Substitutions in an antibody Fv against an actinomycete SCP orthologue domain-containing protein

The target is a bacterial SCP orthologue domain-containing protein from Actinomycetes: MARRRIDPGEGELALAAWQRGEATPAQVRTAVRYGLQTLADRAPGTSVEVRVPPAGVVQVIEGPRHTRGTPPNVVETNPDTFLALATGQTSWPDAVGSGAVTASGSRANLTGWLPLWP

The starting Fv, with its heavy (HC) and light (LC) chains each numbered sequentially, is: VH: EVQLVQSGAEVKKPGASVKVSCKASGYDFRYDGYHWVRQAPGQGLEWIGGIVLLIDKIVYRRKFQGRVTMTADTSTSTVYMELSSLRSEDTAVYYCARSAAWSQINVWGQGTLVTVSS VL: DVQVTQSPSSLSASVGDRVTITCRSSQSLENEDGDNLLSWYLHKPGKAPQLLIYEASYRQSGVPDRFSGSGSGTDFTLTISSLQPEDFATYYCMQTKSPPRTFGQGTKVEIK

Co-folded model of the target and the binder:
């Protein structure tokens, strides 16, 4: 299913609004989708599913595609935590350790790809 | 907190031009949307146009196209609106206004009365 | 251009009354995610306009909870649950779905 691409300028504006505590719900979704798009562009592949409900989901990172009968590689988090990871406001170990990110599967680790925008 | 301070009242003759300034104080000027809205005596609010510098986006309402120019000076955090070929029906209070990116207008300047009379 | 039309153009009410103002759009203001891109403003003579409600139903910080917004698609309502003396003003809806941004014609609320 084709996903609507976020124009980089629109994404950057939504992200800035979030960083200033001024983002509307619509702008938070745009910022998250821009981050998910950026992650997928930098780490193309289908081995890890990254879910940020209700904003979106992407497949990322090269590797074996999930096969039936094995646990999927899934990262799940909320919009604010995802954006904090993407901007370097929190780290992967801290977010996973606190339970703000749920990572399941042996390949569900985004450390090498975060932050997206230091 | 963002504040918008506009230049003072103007009296102009028909056919002249007026340039109203709006100085923004606050955070990153390039990421905000700036708008001009007017209210003629006895009339409602009328959006004239808006500008976001980061993405080089300027939009004018069609009825003002060709007579209005909006510019900005990032070094002084000031936006300008120039309206040319003035007519008596251009008499109005002109407001500058701000939004986080292209979201809803959430901060307004004090208004600038422009009077066009022969 | 997207046009928005308010009803009524004016009304008179007493302190304590519940007041409703409607805004109807010529096109849906709903984006692909179900957000409704309509704002409500209060404007008093001699003062700058004030944002009350954004994205149809979210109250701006500092706005009293007697103000609420509802609606979706093309039909929207601003409700003042118990009118106060300071609520005498003209109210405007504005759509932000697509440029140019457009205001409704305004609803003048007069206190009896």
């Amino acid at each position: 299913m084709a996903r609507r691409r976020i124009d980089p300028g629109e994404g950057e504006l939504a992200l800035a609004a979030w960083q200033r505590g001024e983002a509307t719900p619509a702008q938070v979704r745009t910022a998250v989708r821009y981050g998910l798009q950026t992650l997928a562009d930098r780490a193309p592949g289908t081995s890890v599913e990254v879910r940020v409900p209700p904003a979106g989901v992407v497949q990322v990172i090269e590797g074996p595609r999930h096969t039936r009968g094995t646990p999927p590689n899934v990262v799940e988090t909320n919009p604010d935590t995802f954006l904090a990871l993407a901007t370097g406001q929190t780290s992967w170990p801290d977010a996973v350790g606190s339970g703000a990110v749920t990572a399941s599967g042996s390949r569900a680790n985004l450390t090498g790809w975060l932050p997206l925008w230091p | 907190e963002v504040q918008l301070v506009q230049s003072g009242a103007e009296v102009k003759k028909p056919g002249a031009s007026v340039k109203v300034s709006c100085k923004a104080s606050g955070y990153d000027f390039r990421y905000d949307g700036y708008h001009w809205v007017r209210q003629a005596p006895g009339q409602g609010l009328e959006w004239i146009g808006g500008i976001v510098l980061l993405i080089d986006k300027i939009v004018y309402r069609r009825k003002f196209q060709g007579r209005v120019t909006m510019t900005a000076d990032t070094s002084t955090s000031t936006v300008y609106m120039e309206l040319s070929s003035l007519r008596s029906e251009d008499t109005a209070v002109y407001y500058c206004a701000r939004s986080a990116a292209w979201s809803q207008i959430n901060v307004w300047g004090q208004g600038t009365l422009v009077t066009v009379s022969s | 251009d997207v046009q928005v039309t308010q009803s009524p153009s004016s009304l008179s009410a007493s302190v304590g009354d519940r007041v409703t103002i409607t805004c109807r759009s010529s096109q849906s203001l709903e984006n692909e995610d179900g957000d409704n891109l309509l704002s409500w403003y209060l404007h008093k003579p001699g003062k700058a306009p004030q944002l009350l409600i954004y994205e149809a139903s979210y109250r701006q910080s500092g706005v009293p909870d007697r103000f609420s917004g509802s609606g979706s698609g093309t039909d929207f309502t601003l409700t003042i649950s118990s009118l106060q003396p300071e609520d005498f003003a003209t109210y405007y809806c504005m759509q932000t779905k697509s440029p140019p941004r457009t205001f409704g014609q305004g609803t003048k609320v007069e206190i009896k």

All structures and binding changes described here are computed predictions, not laboratory measurements.

1. When HC A101->G + HC S103->G is applied to the starting design, binding should strengthen greatly. HC A101 rests against target L13, whereas both glycines only graze the target, and LC E55 gains a hydrogen bond to the backbone of target A26. Smaller residues may let CDR-H3 settle better. This mutant becomes the reference, the design on which further substitutions are made.

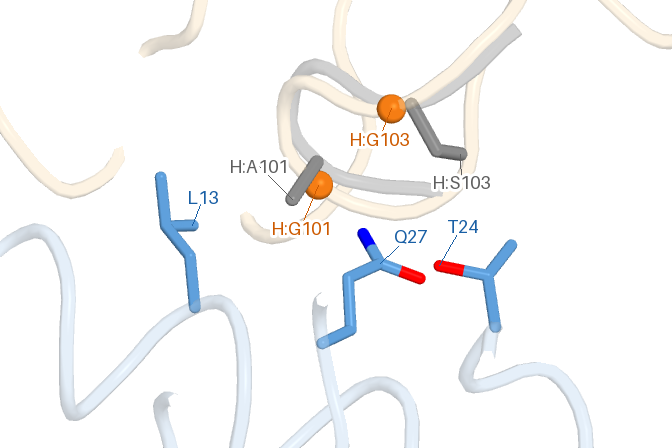
HC A101->G + HC S103->G near target L13, T24 and Q27, with old side chains gray, new ones orange and target residues blue. Here and below, any dashes link polar atoms that lie close in one sampled model; the description keeps to bonds found in a majority of the models.

2. The complex bearing HC Q104->P is likely tighter than that of the reference. The glutamine only brushes target T24, while the proline ring packs against it and may also stiffen CDR-H3. LC D33 regains the packing on target R29 that mutant 1 lacks. The proline is carried forward.

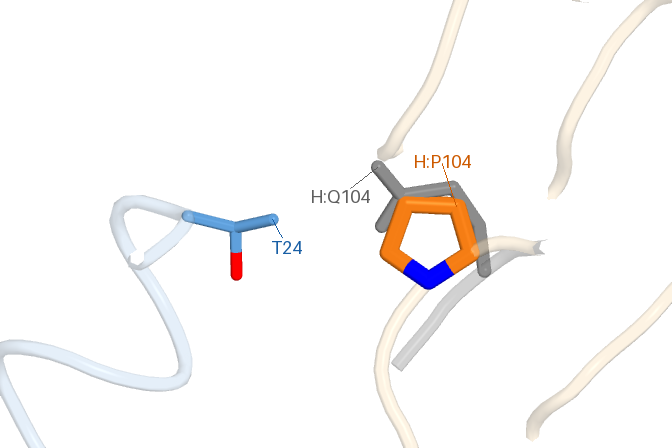
HC Q104->P beside target T24.

3. After HC G103->D + LC Y54->L, the binder is predicted to hold the target more loosely than the reference does. The aspartate adds packing on target T24 and Q27 and a hydrogen bond to Q27, while the leucine keeps the tyrosine's contact with T24. Partly burying a charge or losing an aromatic ring may outweigh the added contacts. Neither substitution is kept.

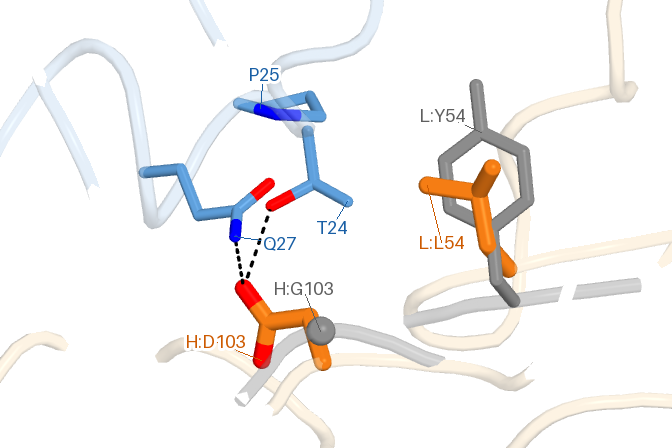
HC G103->D + LC Y54->L near target T24, P25 and Q27.

4. Should HC R98->H + HC A100->D + LC E55->F + LC Y58->M be adopted, the target is expected to be held far more weakly. The mutant cannot be placed reliably, so its contacts are unknown. In the reference, HC R98 forms a salt bridge with target E22, HC A100 lies against that same glutamate, LC E55 hydrogen-bonds to target T24 and A26, and LC Y58 meets target P25. Removing polar partners and setting an acid beside E22 are plausible costs. The reference stands.

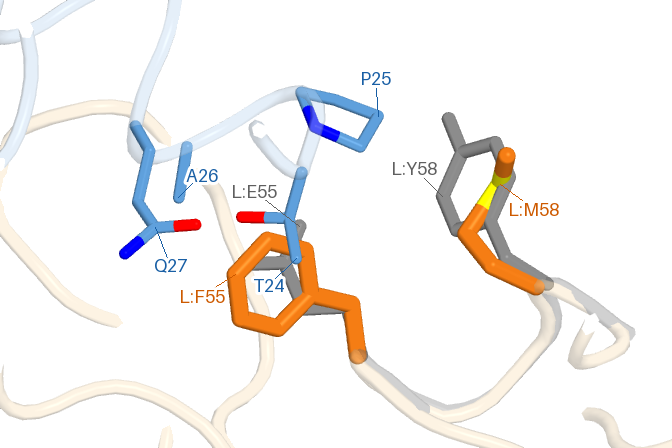
LC E55->F + LC Y58->M, laid onto the earlier design's pose, near target T24, P25, A26 and Q27.

5. The predicted outcome for HC A100->P, relative to the reference, is essentially no change. Like alanine, proline packs against target E22 and makes a backbone hydrogen bond to target Q27, so the loop appears to accommodate the ring. The reference keeps alanine.

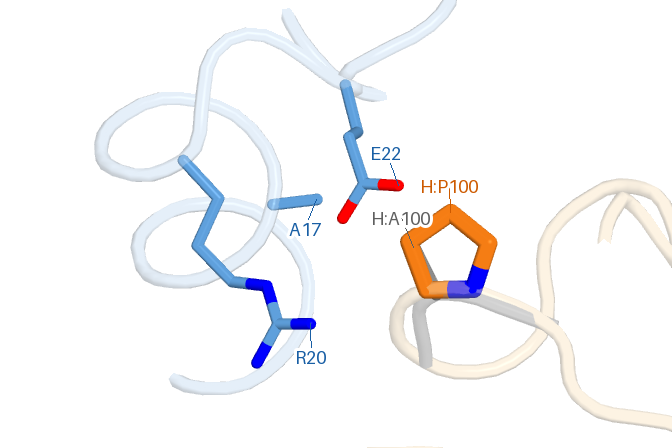
HC A100->P near target A17, R20 and E22.

6. When HC F29->I + HC G103->S is applied, binding should weaken. Neither residue at HC 29 contacts the target steadily, and the serine only skims target T24 and Q27. Packing is lost between HC P104 and target T24 and between LC D33 and target R29, suggesting a loop shift that either substitution could cause. The pair is set aside.

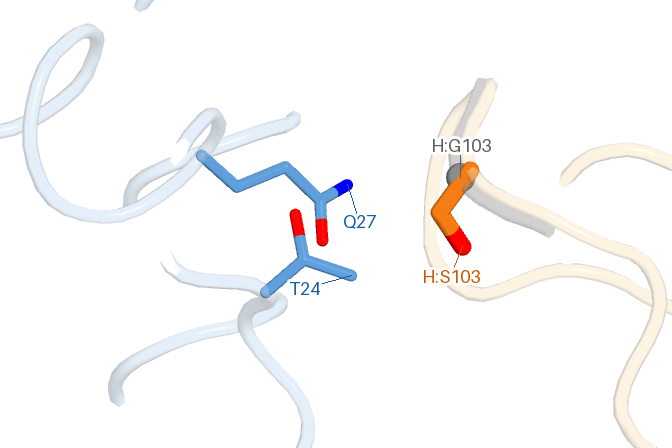
HC G103->S near target T24 and Q27.

7. The complex bearing HC G103->H + LC D35->E is likely much looser than that of the reference. The histidine packs against target T24 and Q27, while the glutamate preserves the salt bridge to target R29 and adds a hydrogen bond to the backbone of target A26. These contacts do not explain the loss, and the reference is retained.

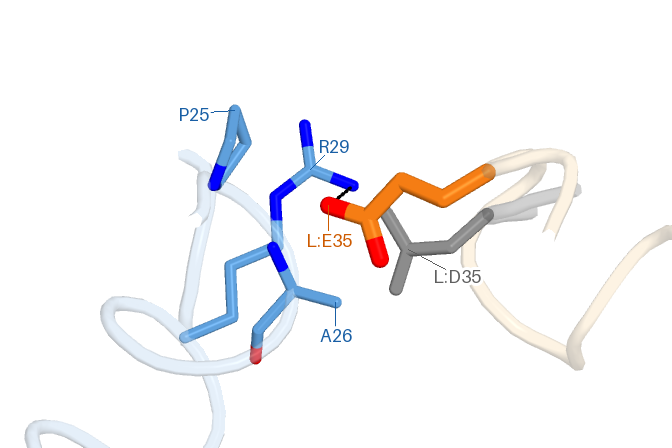
LC D35->E near target P25, A26 and R29.

8. After HC Y27->F, the binder is expected to hold the target about as tightly as the reference does. Either ring makes only glancing contact with target R20, so the hydroxyl seems to contribute little. Tyrosine stays.

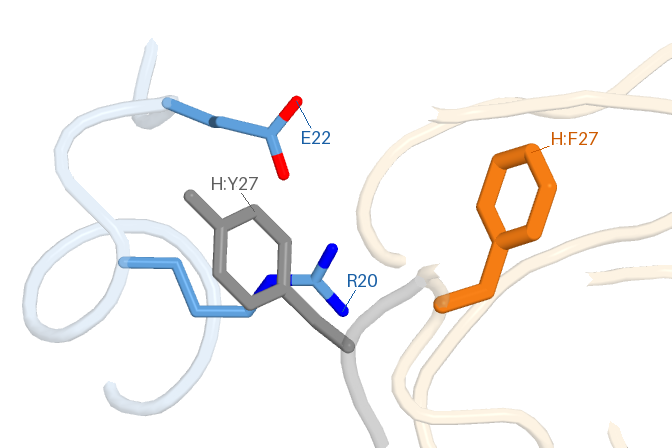
HC Y27->F near target R20 and E22.

9. Should HC Y27->Q + HC W102->F be adopted, the target is predicted to be held about equally tightly. The glutamine, like tyrosine, remains at the fringe of target R20. The phenylalanine packs against target E10 and L13, which tryptophan only grazes, but the pair brings no evident benefit and is not kept.

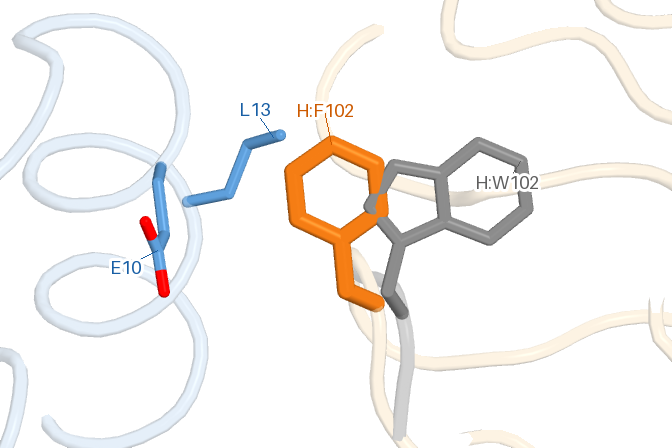
HC W102->F near target E10 and L13.

10. The computed outcome for HC A100->P + HC G103->S + LC L37->F + LC P99->D, relative to the reference, is a gain. The phenylalanine lies against target A26, which leucine scarcely reaches, and HC N106 gains a hydrogen bond to target E22. HC P100 preserves the alanine's contacts, HC S103 remains marginal, and LC 99 has no steady contact before or after. HC P104 and LC E55 lose their packing on target T24 and A26, respectively. The aromatic ring is a plausible contributor, although no mutant isolates it. All four substitutions enter the reference.

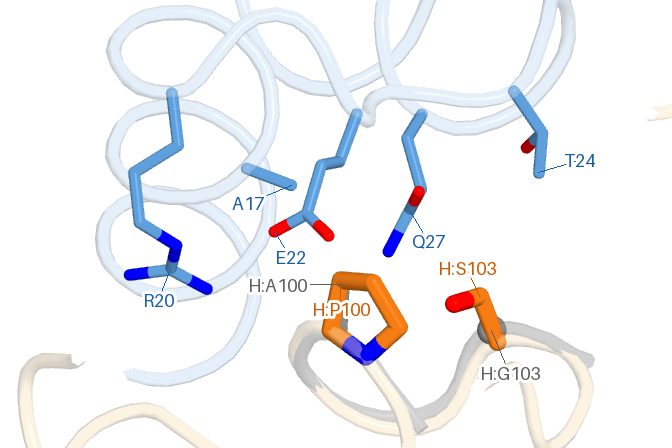
HC A100->P + HC G103->S near target A17, R20, E22, T24 and Q27.

11. When LC D33->Q + LC D35->W is applied, binding should weaken sharply. The aspartates form salt bridges with target R33 and R29, respectively. Glutamine still touches R29 and tryptophan covers target P25 and A26, but neither bridge survives. Packing appears to be a poor replacement for negative charge beside this basic helix, and the aspartates stay.

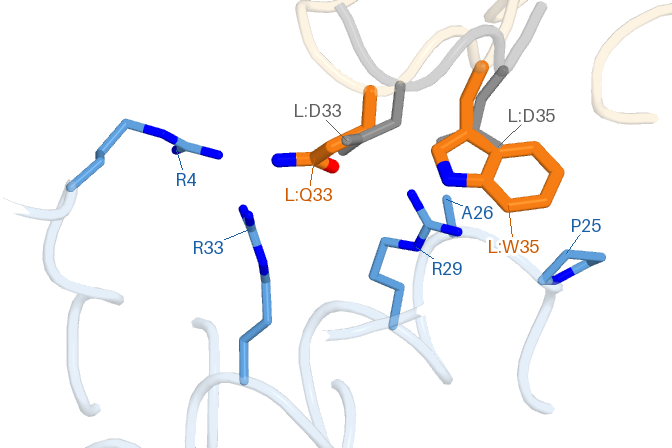
LC D33->Q + LC D35->W near target R4, P25, A26, R29 and R33.

12. The complex bearing HC G101->A is likely looser than that of the reference. The restored methyl group packs against target L13, but the backbone hydrogen bond to target Q27 moves from HC P100 to HC S103, and LC D33 stops packing on target R29. Even a small side chain may therefore displace the loop, which supports a role for this glycine in mutant 1. Glycine is retained.

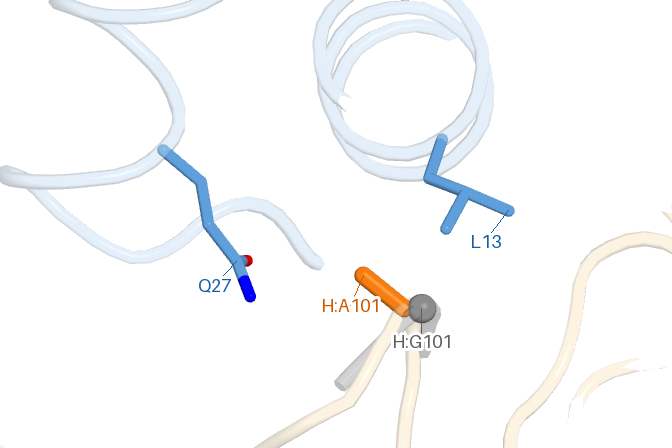
HC G101->A near target L13 and Q27.

13. After HC P104->Q, the modelled binder holds the target about as tightly as the reference does. Both residues only brush target T24, while HC D28 gains contact with target R20. The advantage of proline in mutant 2 may depend on packing against T24, which this background already lacks. The reference keeps proline.

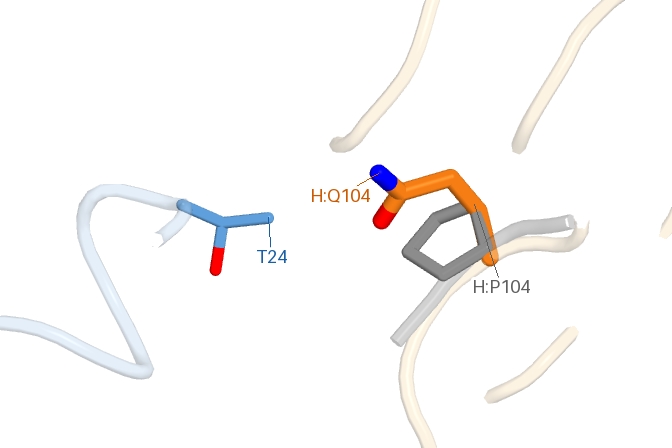
HC P104->Q beside target T24.

14. Should LC Y58->F be adopted, predicted affinity stays about the same. Both rings rest on target P25, a nonpolar contact that seems not to need the hydroxyl. Tyrosine is retained.

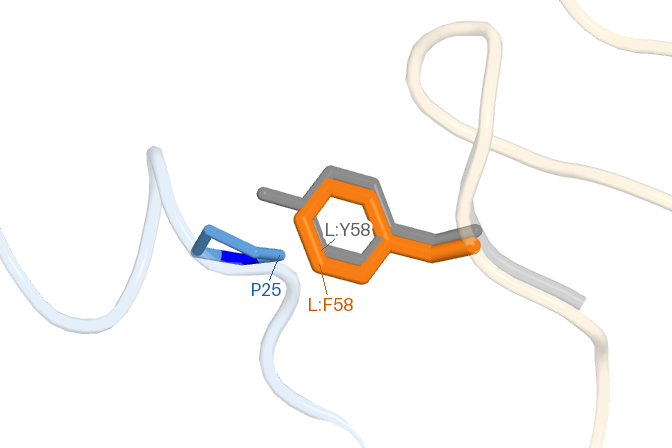
LC Y58->F beside target P25.

15. The predicted outcome for HC Y31->L + HC I55->F + HC P100->A + HC G101->A, relative to the reference, is a large loss. The leucine keeps contact with target E12, L13 and A16, the phenylalanine with target G9 and L13, and HC A100 with target E22 and Q27. As in mutant 12, HC A101 meets target L13 and LC D33 loses its packing on target R29. The hydrogen bond from HC N106 to target E22 also disappears. HC A101 probably explains part of the loss, but the remainder cannot be assigned. None is kept.

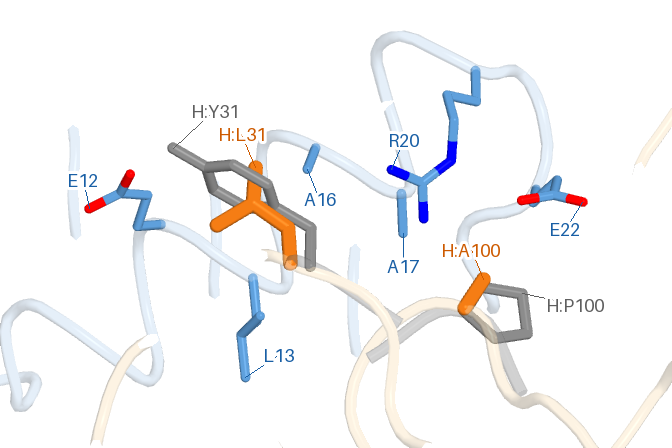
HC Y31->L + HC P100->A near target E12, L13, A16, A17, R20 and E22.

16. When HC I55->L is applied, binding should remain much the same. Both isomers pack against target G9 and L13, suggesting that this patch accepts either aliphatic shape. Isoleucine stays.

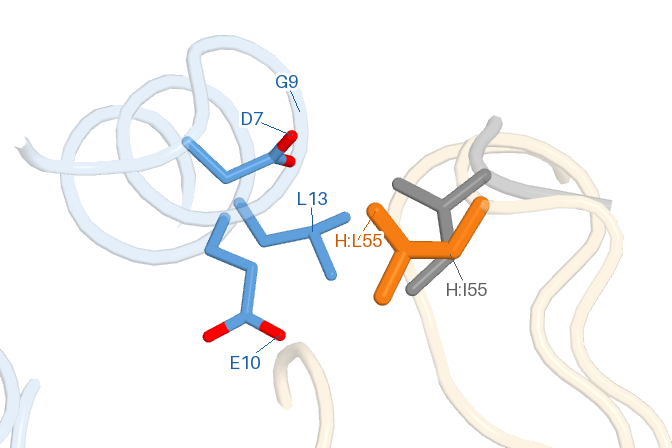
HC I55->L near target D7, G9, E10 and L13.

The best design overall is mutant 10, predicted to bind far more tightly than the start. With serine restored at HC 103, it differs from the start by HC A100->P + HC A101->G + HC Q104->P + LC L37->F + LC P99->D: VH: EVQLVQSGAEVKKPGASVKVSCKASGYDFRYDGYHWVRQAPGQGLEWIGGIVLLIDKIVYRRKFQGRVTMTADTSTSTVYMELSSLRSEDTAVYYCARSPGWSPINVWGQGTLVTVSS VL: DVQVTQSPSSLSASVGDRVTITCRSSQSLENEDGDNFLSWYLHKPGKAPQLLIYEASYRQSGVPDRFSGSGSGTDFTLTISSLQPEDFATYYCMQTKSDPRTFGQGTKVEIK

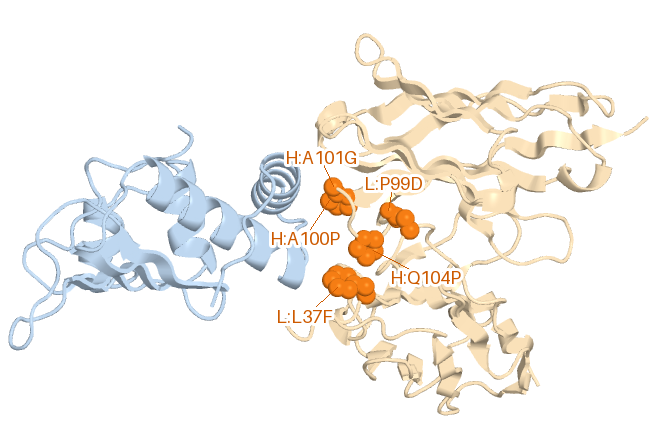
The final complex, with the target pale blue, the binder pale orange and side chains that differ from the start as orange spheres.

Against this target, the predictions favor complementary charges: aspartates at LC 33 and 35 facing target R33 and R29, HC D32 facing target R20, and HC R98 facing target E22. Hydrogen bonds link LC E55 to target T24 and A26, HC N106 to target E22, and the HC 100 backbone to target Q27. Nonpolar surface from HC Y31, V52, L54 and I55 surrounds target L13, while aromatic rings at LC 54, 58 and 37 cover target T24, P25 and A26. Several of these roles rest on modelled contacts alone.

In CDR-H3, the predictions favor glycine at HC 101, accept alanine or proline at HC 100, and reward proline at HC 104 in only one of the backgrounds examined. Conservative changes at HC 27, HC 55 and LC 58 appear neutral. The predictions argue against alanine at HC 101, against neutralizing the LC aspartate pair and, less certainly, against residues larger than serine at HC 103, which appear only alongside other substitutions.